# Refining a minibinder against an aminoglycoside acetyltransferase

How can a small helical protein grip a surface that mixes greasy side chains, charges and exposed backbone? Covering nonpolar groups is usually favorable, but any polar group buried alongside them gives up water and needs a new partner. That is the problem posed by this site, a patch of loops and helices on an aminoglycoside N(3)-acetyltransferase from the Terrabacteria group.

Target sequence: MNNNYVKKISEDASRLGIKKGDTILMHSSLKSLGRIDCTPADVINGIMDAIGGGTLVLPALSYMYCNPENRVFDYYKTPSNVGAIPEYFRTQVNGVRRSLCPTHSCCAIGKYADEITSTHHYDTTPCGVNSSFRKVKELGGKILFLGCGTTPNTSMHAVEELITPDYLWNGEYEYTLIDSESKEHKMMCKAHGFKNVIQRYDRLDDVLTQDEIKTGKILNAKCYLIDTIPMWKKAEEKYRQNQHYFIDFSN

Starting minibinder, 64 residues: MTEEELREKAKEEYKKWKRMGFDLQKDEGFETAFYFTSVKYPGYYELTYRIFDEFAKDESLKNI

Predicted starting complex, target first:
């Protein structure tokens, strides 16, 4: 761990608008930091320092490992497919909790980690009312996009589950979820589809005001910080006007 | 293990991740393949990252 990077990341995050006590859902690109010797640990510790007694949440999406061909999700063993920083967070940070969802789990640490991660498996969809994504919004959390643009906005799937646009679903499958105590749960889960579409959640950049989406840098990474409450409200309004507003059709 | 030996093993891993369907030109795919490779060769984190970054820029590896 490099204390110079940790301090700089914390200062840059605070300058961007992250405050002590915040709930932060972070999407990230390690490569975007522009420093080969900056590690996932430096990033996690820097953001944790900026939020103080707050809550840090990272997606731990697993649809590459848990899918209709392999319907077993294991709290400890099922990897995520969203980059190095989330995998470090999931596997190396003591006290991190993981929600139980076969394809769209989240990991969390801090004040509201139990609230964010404890109910995900009560749903029959990946991003429903009891999902970690909905809990972050209900807590008035913020979404940090660290060097990855705003397109990988998984919280928008939770907005889409409210609206049910015609591209959203593709089948339903029964999963076995093995929890942190090695107990099994069964979950009948609708699968997200997105067949023949390109997600354009970057269109939020044109919808949100400068107070609702902030831009800045953490080290060399261009960052966006989005307030979830206005994001959900304005995204919902756009979906009601045009269910295809946040997609393009692919060839 | 020498840098040359690590490079050969990392190239095998890079090709494997591409064949599995990961887009290693995008950060999510690149970082996933890098992380799982790096844990196989403890002590070589920065060198493995540099090697993977070179592979991502290598035109001969983009069309595998």
């Amino acid at each position: 761990m490099n204390n110079n990077y940790v301090k700089k990341i914390s200062e840059d995050a605070s300058r961007l608008g992250i405050k002590k006590g915040d709930t932060i859902l972070m999407h990230s690109s390690l490569k975007s930091l522009g420093r080969i010797d900056c590690t996932p640990a430096d990033v996690i510790n820097g953001i944790m320092d900026a939020i103080g007694g707050g809550t840090l949440v990272l997606p731990a999406l697993s649809y590459m490992y848990c899918n209709p061909e392999n319907r077993v999700f294991d709290y400890y063993k099922t990897p995520s497919n969203v980059g190095a920083i989330p995998e470090y967070f999931r596997t190396q940070v003591n006290g991190v909790r993981r929600s139980l969802c076969p394809t769209h789990s989240c990991c969390a640490i801090g004040k509201y980690a139990d609230e964010i991660t404890s109910t995900h498996h009560y749903d029959t969809t990946p991003c429903g009312v009891n999902s970690s994504f909905r809990k972050v919004k209900e807590l008035g959390g913020k979404i940090l996009f660290l060097g990855c643009g705003t397109t990988p906005n998984t919280s928008m799937h939770a907005v889409e589950e409210l609206i049910t646009p015609d591209y959203l679903w593709n089948g339903e499958y029964e999963y076995t979820l093995i929890d942190s105590e090695s107990k099994e749960h069964k979950m009948m889960c609708k699968a997200h589809g997105f067949k023949n579409v390109i997600q354009r959640y970057d269109r939020l950049d044109d919808v949100l005001t400068q107070d609702e989406i902030k831009t800045g840098k953490i080290l060399n990474a261009k960052c966006y910080l989005i307030d979830t409450i206005p994001m959900w409200k304005k995204a919902e309004e756009k979906y009601r006007q045009n269910q295809h507003y946040f997609i393009d059709f692919s060839n | 293990m020498t840098e040359e030996e690590l490079r050969e093993k990392a190239k095998e891993e890079y090709k494997k991740w591409k064949r599995m369907g990961f887009d290693l030109q995008k950060d999510e795919g690149f970082e996933t393949a890098f992380y799982f490779t790096s844990v196989k060769y403890p002590g070589y984190y920065e060198l493995t990252y540099r090697i993977f970054d070179e592979f991502a820029k290598d035109e001969s590896l983009k069309n595998i």

The binder faces the target mainly with its second helix, flanked by the preceding loop and the third helix. Each candidate carries mutations in the binder and is compared with the template, meaning the best design so far. All structures and changes in binding described here are predictions, not measurements.

## 1. Tyr14Ile + Phe36Met

Tyr14, in the binder's first helix, makes no lasting contact with the target. Phe36, in the second, rests against the target's Pro79 and Glu87.

This candidate is expected to be a much stronger binder and becomes the template. Ile14 stays clear of the target, and Met36 keeps the same partners. Elsewhere in the binder, Met20 gains contact with Tyr65 and Glu31 gains a hydrogen bond to the Ala84 backbone, while Tyr35 loses its bond to Thr91. Flexible methionine may let the helix settle better, or isoleucine may adjust the fold, but the two effects cannot be separated.

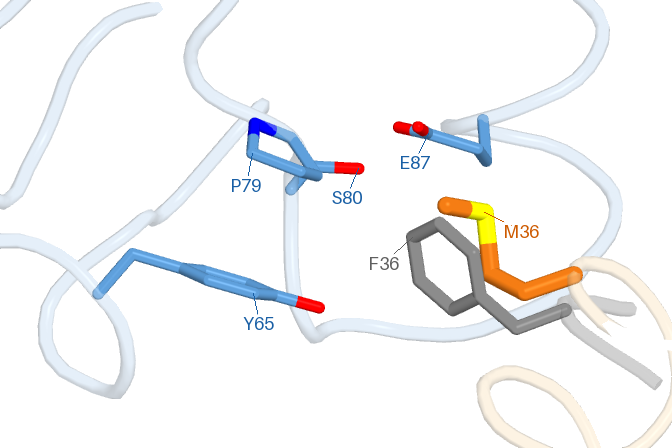
Phe36Met near Tyr65, Pro79, Ser80 and Glu87, with the old side chain in gray, the new one in orange and target residues in blue. These views use one predicted model apiece and draw its polar contacts as dashes; the text goes by what most predictions agree on, which may be fewer bonds.

## 2. Glu31Arg

The binder's Glu31, in the second helix, nestles among the target's Ser29, Leu30, Gly83 and Ala84. It hydrogen-bonds to the backbone of Leu30, Lys31 and Ala84.

With arginine here, the design is expected to be a much weaker binder, and no reliable bound arrangement emerges. Backbone NH groups at the start of a helix make a good home for a carboxylate, which is probably what glutamate exploits. Arginine is larger, positive and unable to accept those bonds.

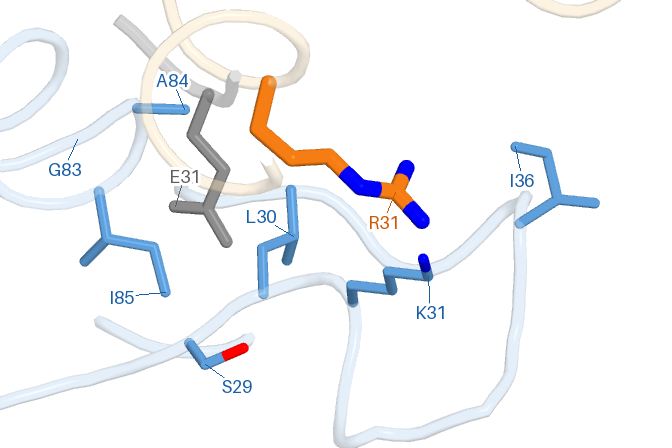
Glu31Arg beside the target's Ser29, Leu30, Lys31, Gly83 and Ala84.

## 3. Phe22Asn + Glu46Gln

From the binder's loop, Phe22 lies against the target's Met64, Tyr65 and Asn81. Glu46, in the third helix, touches the target's Ile36.

The pair is expected to give a much weaker binder, whose placement is uncertain. Trading a broad nonpolar ring for a small amide plausibly leaves Met64 and Tyr65 uncovered, though the loss of charge at position 46 is not tested separately.

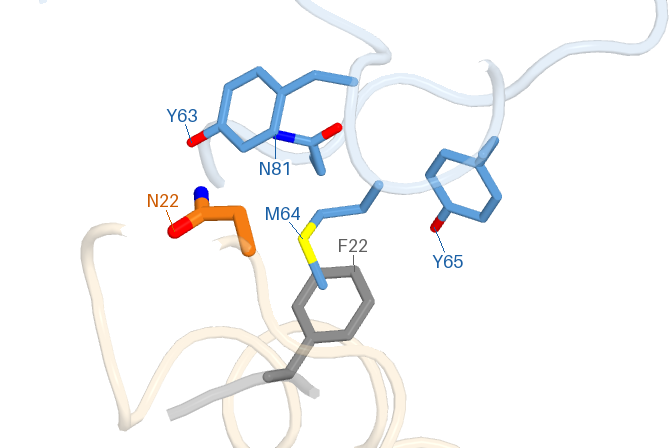
Phe22Asn overlaid on the template's pose, near the target's Met64, Tyr65 and Asn81.

## 4. Glu28Leu

Glu28, early in the binder's second helix, leans on the target's Val82.

Although leucine looks a natural partner for valine, the candidate is expected to be a much weaker binder. Leu28 still touches Val82, but the binder's Asp27 loses its snug fit against Ser29, while its Tyr45 gains contact with Thr39. These shifts suggest that the binder tilts slightly. Glutamate may help seat this end of the helix, though the contacts do not fully explain so large a loss.

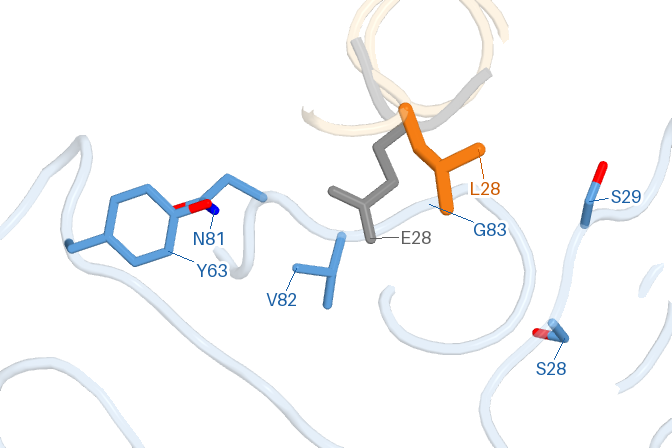
Glu28Leu among the target's Ser28, Ser29, Tyr63, Val82 and Gly83.

## 5. Phe22Met + Glu28Ile

The binder's Phe22 covers the target's Met64, Tyr65 and Asn81, and its Glu28 meets Val82.

A much weaker binder is expected, with no dependable docking position. Methionine is nonpolar but lacks the ring's flat face. Isoleucine removes the same carboxylate that leucine did, and its branching suits a helix less well. Either mutation could account for the loss.

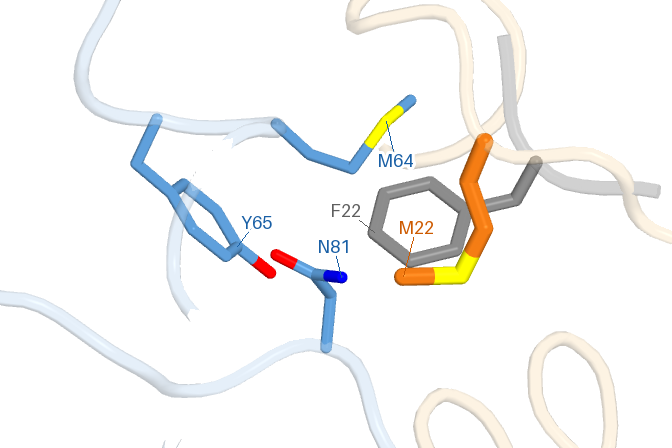
Phe22Met next to the target's Met64, Tyr65 and Asn81.

## 6. Asp27Tyr + Glu28Arg

Asp27, in the binder's second helix, hydrogen-bonds to the target's Ser29 and lies against its Lys31. Neighboring Glu28 contacts Val82.

This combination is expected to be a much weaker binder and cannot be placed with confidence. Two acids give way to a bulky ring and a positive charge near a target lysine. Crowding and lost electrostatic attraction are both plausible, and neither mutation can be singled out.

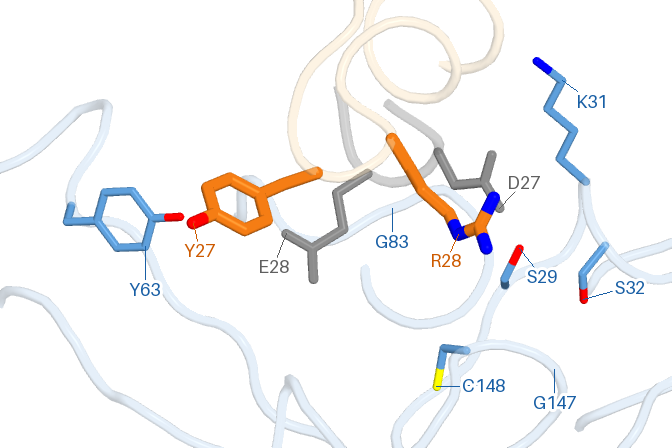
Asp27Tyr + Glu28Arg overlaid on the template's pose, near the target's Ser29, Lys31, Tyr63 and Gly83.

## 7. Tyr35Lys + Glu46Lys

Tyr35, in the binder's second helix, spreads across the target's Ala84, Glu87 and Tyr88. Glu46 sits by the target's Ile36.

The double lysine design is expected to be a much weaker binder, and its position on the target is unresolved. Lys35 could in principle pair with Glu87, but a thin charged chain is probably a poor substitute for a ring lying along a helix. The charge reversal at position 46 may also contribute.

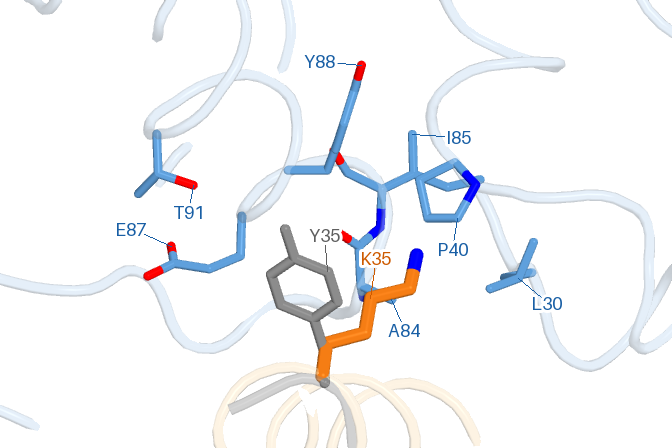
Tyr35Lys overlaid on the template's pose, near the target's Ala84, Glu87, Tyr88 and Thr91.

## 8. Tyr49Phe

Tyr49, in the binder's third helix, rests on the target's Ile36.

Removing just its hydroxyl is expected to produce a much weaker binder, lacking a well-defined bound pose. The contacts leave this unexplained, since the hydroxyl has no identified hydrogen bond to the target. It might support the binder's own fold or favor a partly wet edge of the interface.

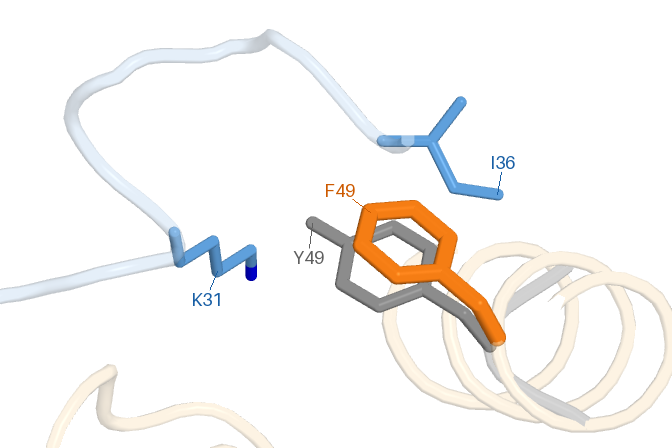
Tyr49Phe overlaid on the template's pose, beside the target's Lys31 and Ile36.

## 9. Trp17Phe

Trp17, in the binder's first helix, only grazes the target's Tyr65.

The phenylalanine version is expected to be a stronger binder and takes over as the template, keeping Ile14 and Met36. Phe17 brushes Tyr65 just as lightly, so no new contact explains the gain. The smaller ring may fit better within the binder, helping to position the nearby loop.

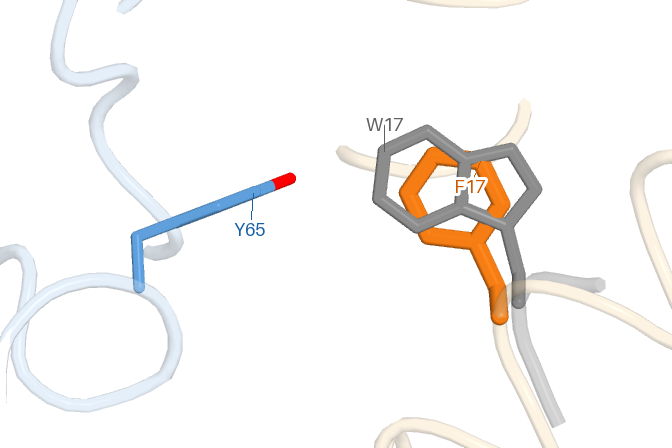
Trp17Phe near the target's Tyr65.

## 10. Phe17Ala

The binder's new Phe17 makes only glancing contact with the target's Tyr65.

Shrinking it to alanine is expected to give a weaker binder. Ala17 has no persistent contact with the target and may leave a gap in the binder. Taken together, the variants suggest a preferred size, with phenylalanine filling a space that tryptophan crowds and alanine underfills.

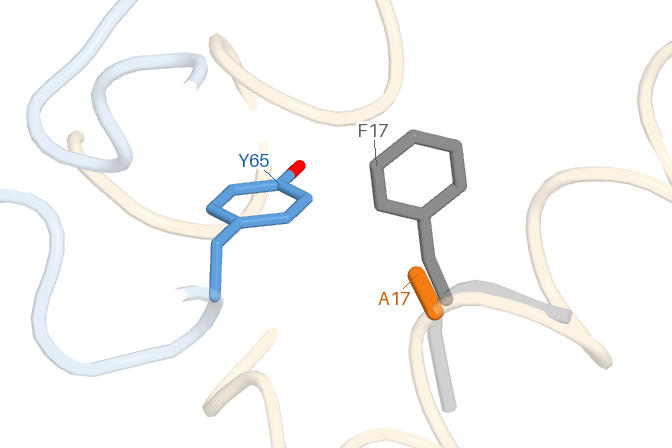
Phe17Ala near the target's Tyr65.

## 11. Glu31Arg

In the Phe17 template, the binder's Glu31 still hydrogen-bonds to the backbone of the target's Leu30, Lys31 and Ala84.

Once again, arginine is expected to make a much weaker binder with no trustworthy placement. The improvement in the first helix does not compensate, which supports the idea that this pocket needs a hydrogen-bond acceptor.

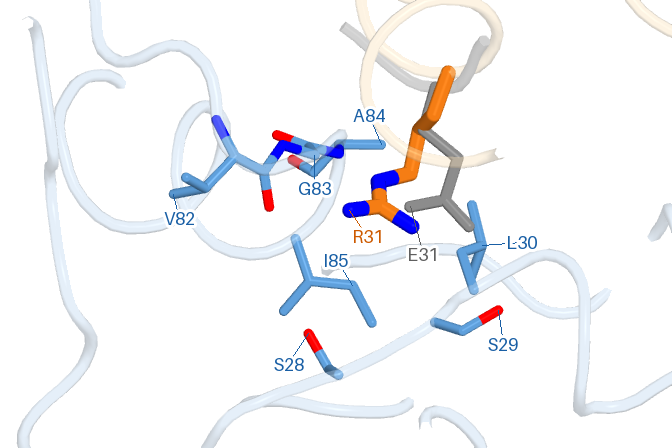
Glu31Arg overlaid on the template's pose, among the target's Ser29, Leu30, Gly83 and Ala84.

## 12. Asp27Ser + Glu31Met

The binder's Asp27 bonds to the target's Ser29, one helical turn from where Glu31 engages the target's backbone.

The expectation is a much weaker binder, and the complex is poorly defined. Methionine roughly matches glutamate in length but cannot reproduce its hydrogen bonds, so filling the space is probably insufficient. Serine also shortens and neutralizes position 27, leaving each mutation's share unknown.

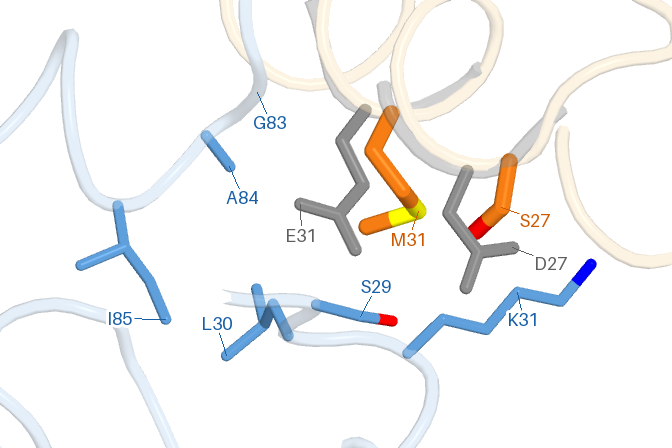
Asp27Ser + Glu31Met overlaid on the template's pose, near the target's Ser29, Leu30, Lys31 and Ala84.

## 13. Phe22Tyr

The ring of the binder's Phe22 sits against the target's Met64, Tyr65 and Asn81.

One added hydroxyl is expected to make this a much weaker binder, without a convincing docked arrangement. The ring's tip may have no room for an oxygen, or no partner for it. With the asparagine and methionine candidates, this suggests a close fit to phenylalanine, although only tyrosine is tested alone.

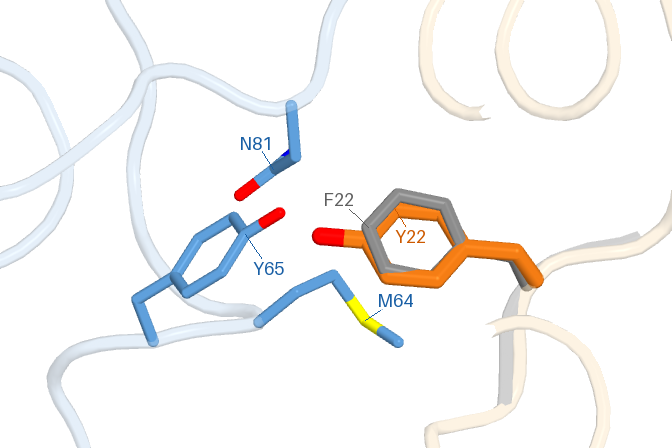
Phe22Tyr overlaid on the template's pose, against the target's Met64, Tyr65 and Asn81.

## 14. Glu46Lys

The binder's Glu46 touches Ile36 in a target loop.

Despite the reversed charge, the candidate is expected to bind about as well as the template, which stays. Lys46 now contacts the target's Asp37. Meanwhile, the binder's Asp27 loses contact with Lys31, and its Glu31 loses the bond to Ala84, so gains and losses may cancel. This tolerance points to Tyr35Lys as the likelier cause of the loss in candidate 7, though that used an earlier template.

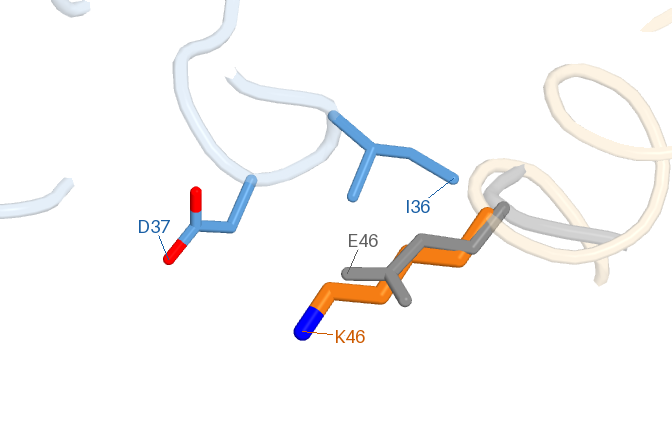
Glu46Lys beside the target's Ile36 and Asp37.

## 15. Glu46Phe

The same Glu46, next to the target's Ile36, becomes aromatic.

The result is expected to be neither a stronger nor a weaker binder, and it is not kept. Phe46 meets the target's Asp37 and Thr39. The binder's Tyr49 gains contact with Leu30, while its Asp27 loses contact with Lys31. Accepting an acid, a base or a ring suggests an exposed rim position that contributes little.

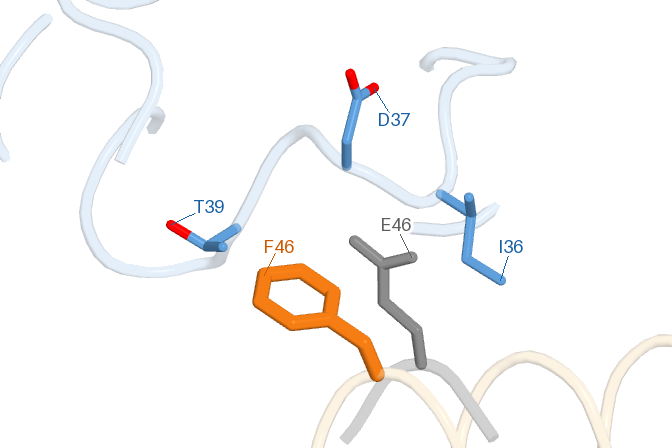
Glu46Phe beside the target's Ile36, Asp37 and Thr39.

## 16. Met20Arg

Met20, toward the end of the binder's first helix, lies against the target's Tyr65.

With arginine, binding is expected to be essentially unchanged, so Met20 stays. Arg20 touches Met64 and Tyr65 and hydrogen-bonds to the Met64 backbone. The binder's Glu31 gains a bond to Ser29, while its Met36 loses contact with Glu87. New hydrogen bonds may do little more than replace those that the same groups make with water.

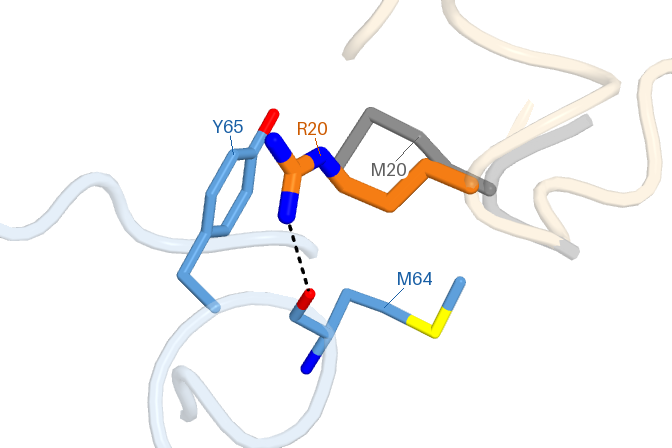
Met20Arg near the target's Met64 and Tyr65.

## 17. Gly21Ala

Gly21, in the binder's loop, just skims the target's Met64.

Adding a methyl group is expected to yield a much weaker binder, whose location on the target is unclear. Glycine permits backbone angles that strain other residues, especially where a helix ends. Alanine may distort this turn and displace neighboring Phe22, or it may crowd Met64.

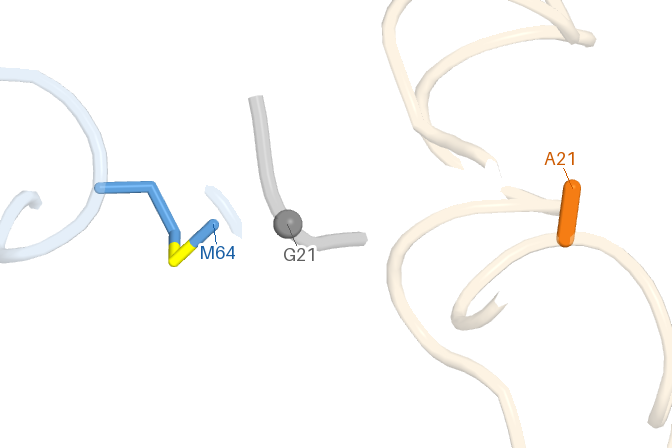
Gly21Ala overlaid on the template's pose, near the target's Met64.

## 18. Glu28Leu + Thr32Val

In the binder's second helix, Glu28 contacts the target's Val82, and Thr32 hydrogen-bonds to the backbone of Gly83.

This more hydrophobic design is expected to be a much weaker binder. Leu28 makes only faint contact with Ser28, Val82 and Gly83. Val32 touches Asn81 and Gly83 but has no hydroxyl to bond with. The binder's Glu31 gains a bond to Ser29 and, as in candidate 4, its Asp27 loosens against Ser29 while Tyr45 reaches Thr39. Because Glu28Leu alone is costly on the earlier template, the separate effect of Thr32Val remains uncertain.

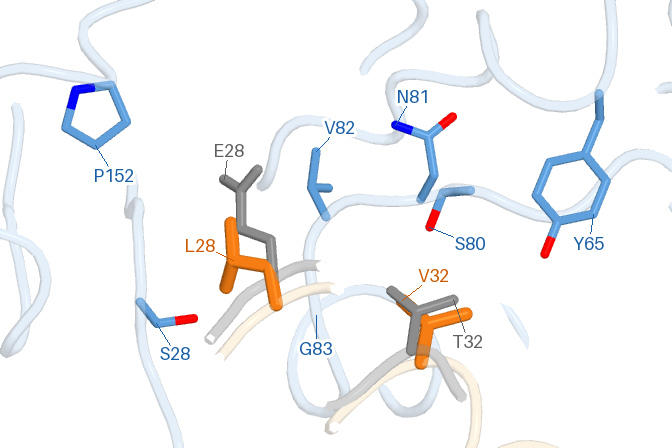
Glu28Leu + Thr32Val among the target's Ser28, Asn81, Val82 and Gly83.

## What this target wants from a binder

The best design is candidate 9, carrying Tyr14Ile + Trp17Phe + Phe36Met. It is expected to be a much stronger binder than the starting design, and its interface is modelled with confidence.

Final sequence: MTEEELREKAKEEIKKFKRMGFDLQKDEGFETAFYMTSVKYPGYYELTYRIFDEFAKDESLKNI

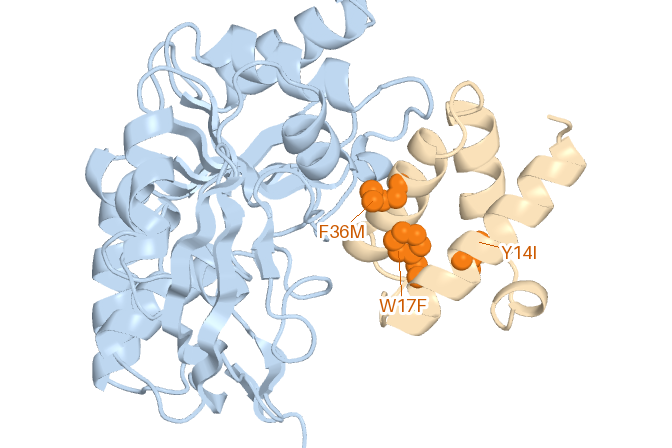
The whole final complex, with the target in pale blue, the binder in pale orange and the side chains that differ from the start as orange spheres.

The predictions favor a polar center on the binder's second helix. Glu31 supplies a carboxylate for the target's backbone at Leu30, Lys31 and Ala84, and Glu28 is best kept beside Val82. Asp27 and Thr32 add short hydrogen-bonding side chains for Ser29 and Gly83, although neither is tested alone.

Around this center, they favor closely fitted rings: Phe22 against the target's Met64 and Tyr65, Tyr49 against its Ile36, and probably Tyr35 along Ala84, Glu87 and Tyr88. Gly21 and the medium-sized Phe17 appear to support the loop. Ile14 and Met36 are favored as a pair, while positions 20 and 46 tolerate the substitutions tried without a clear gain.

The predictions argue against replacing the central acids with positive or greasy side chains, enlarging Gly21, or stripping position 17 down to alanine. They also warn against treating phenylalanine and tyrosine as interchangeable: position 22 is favored without the hydroxyl, and position 49 with it.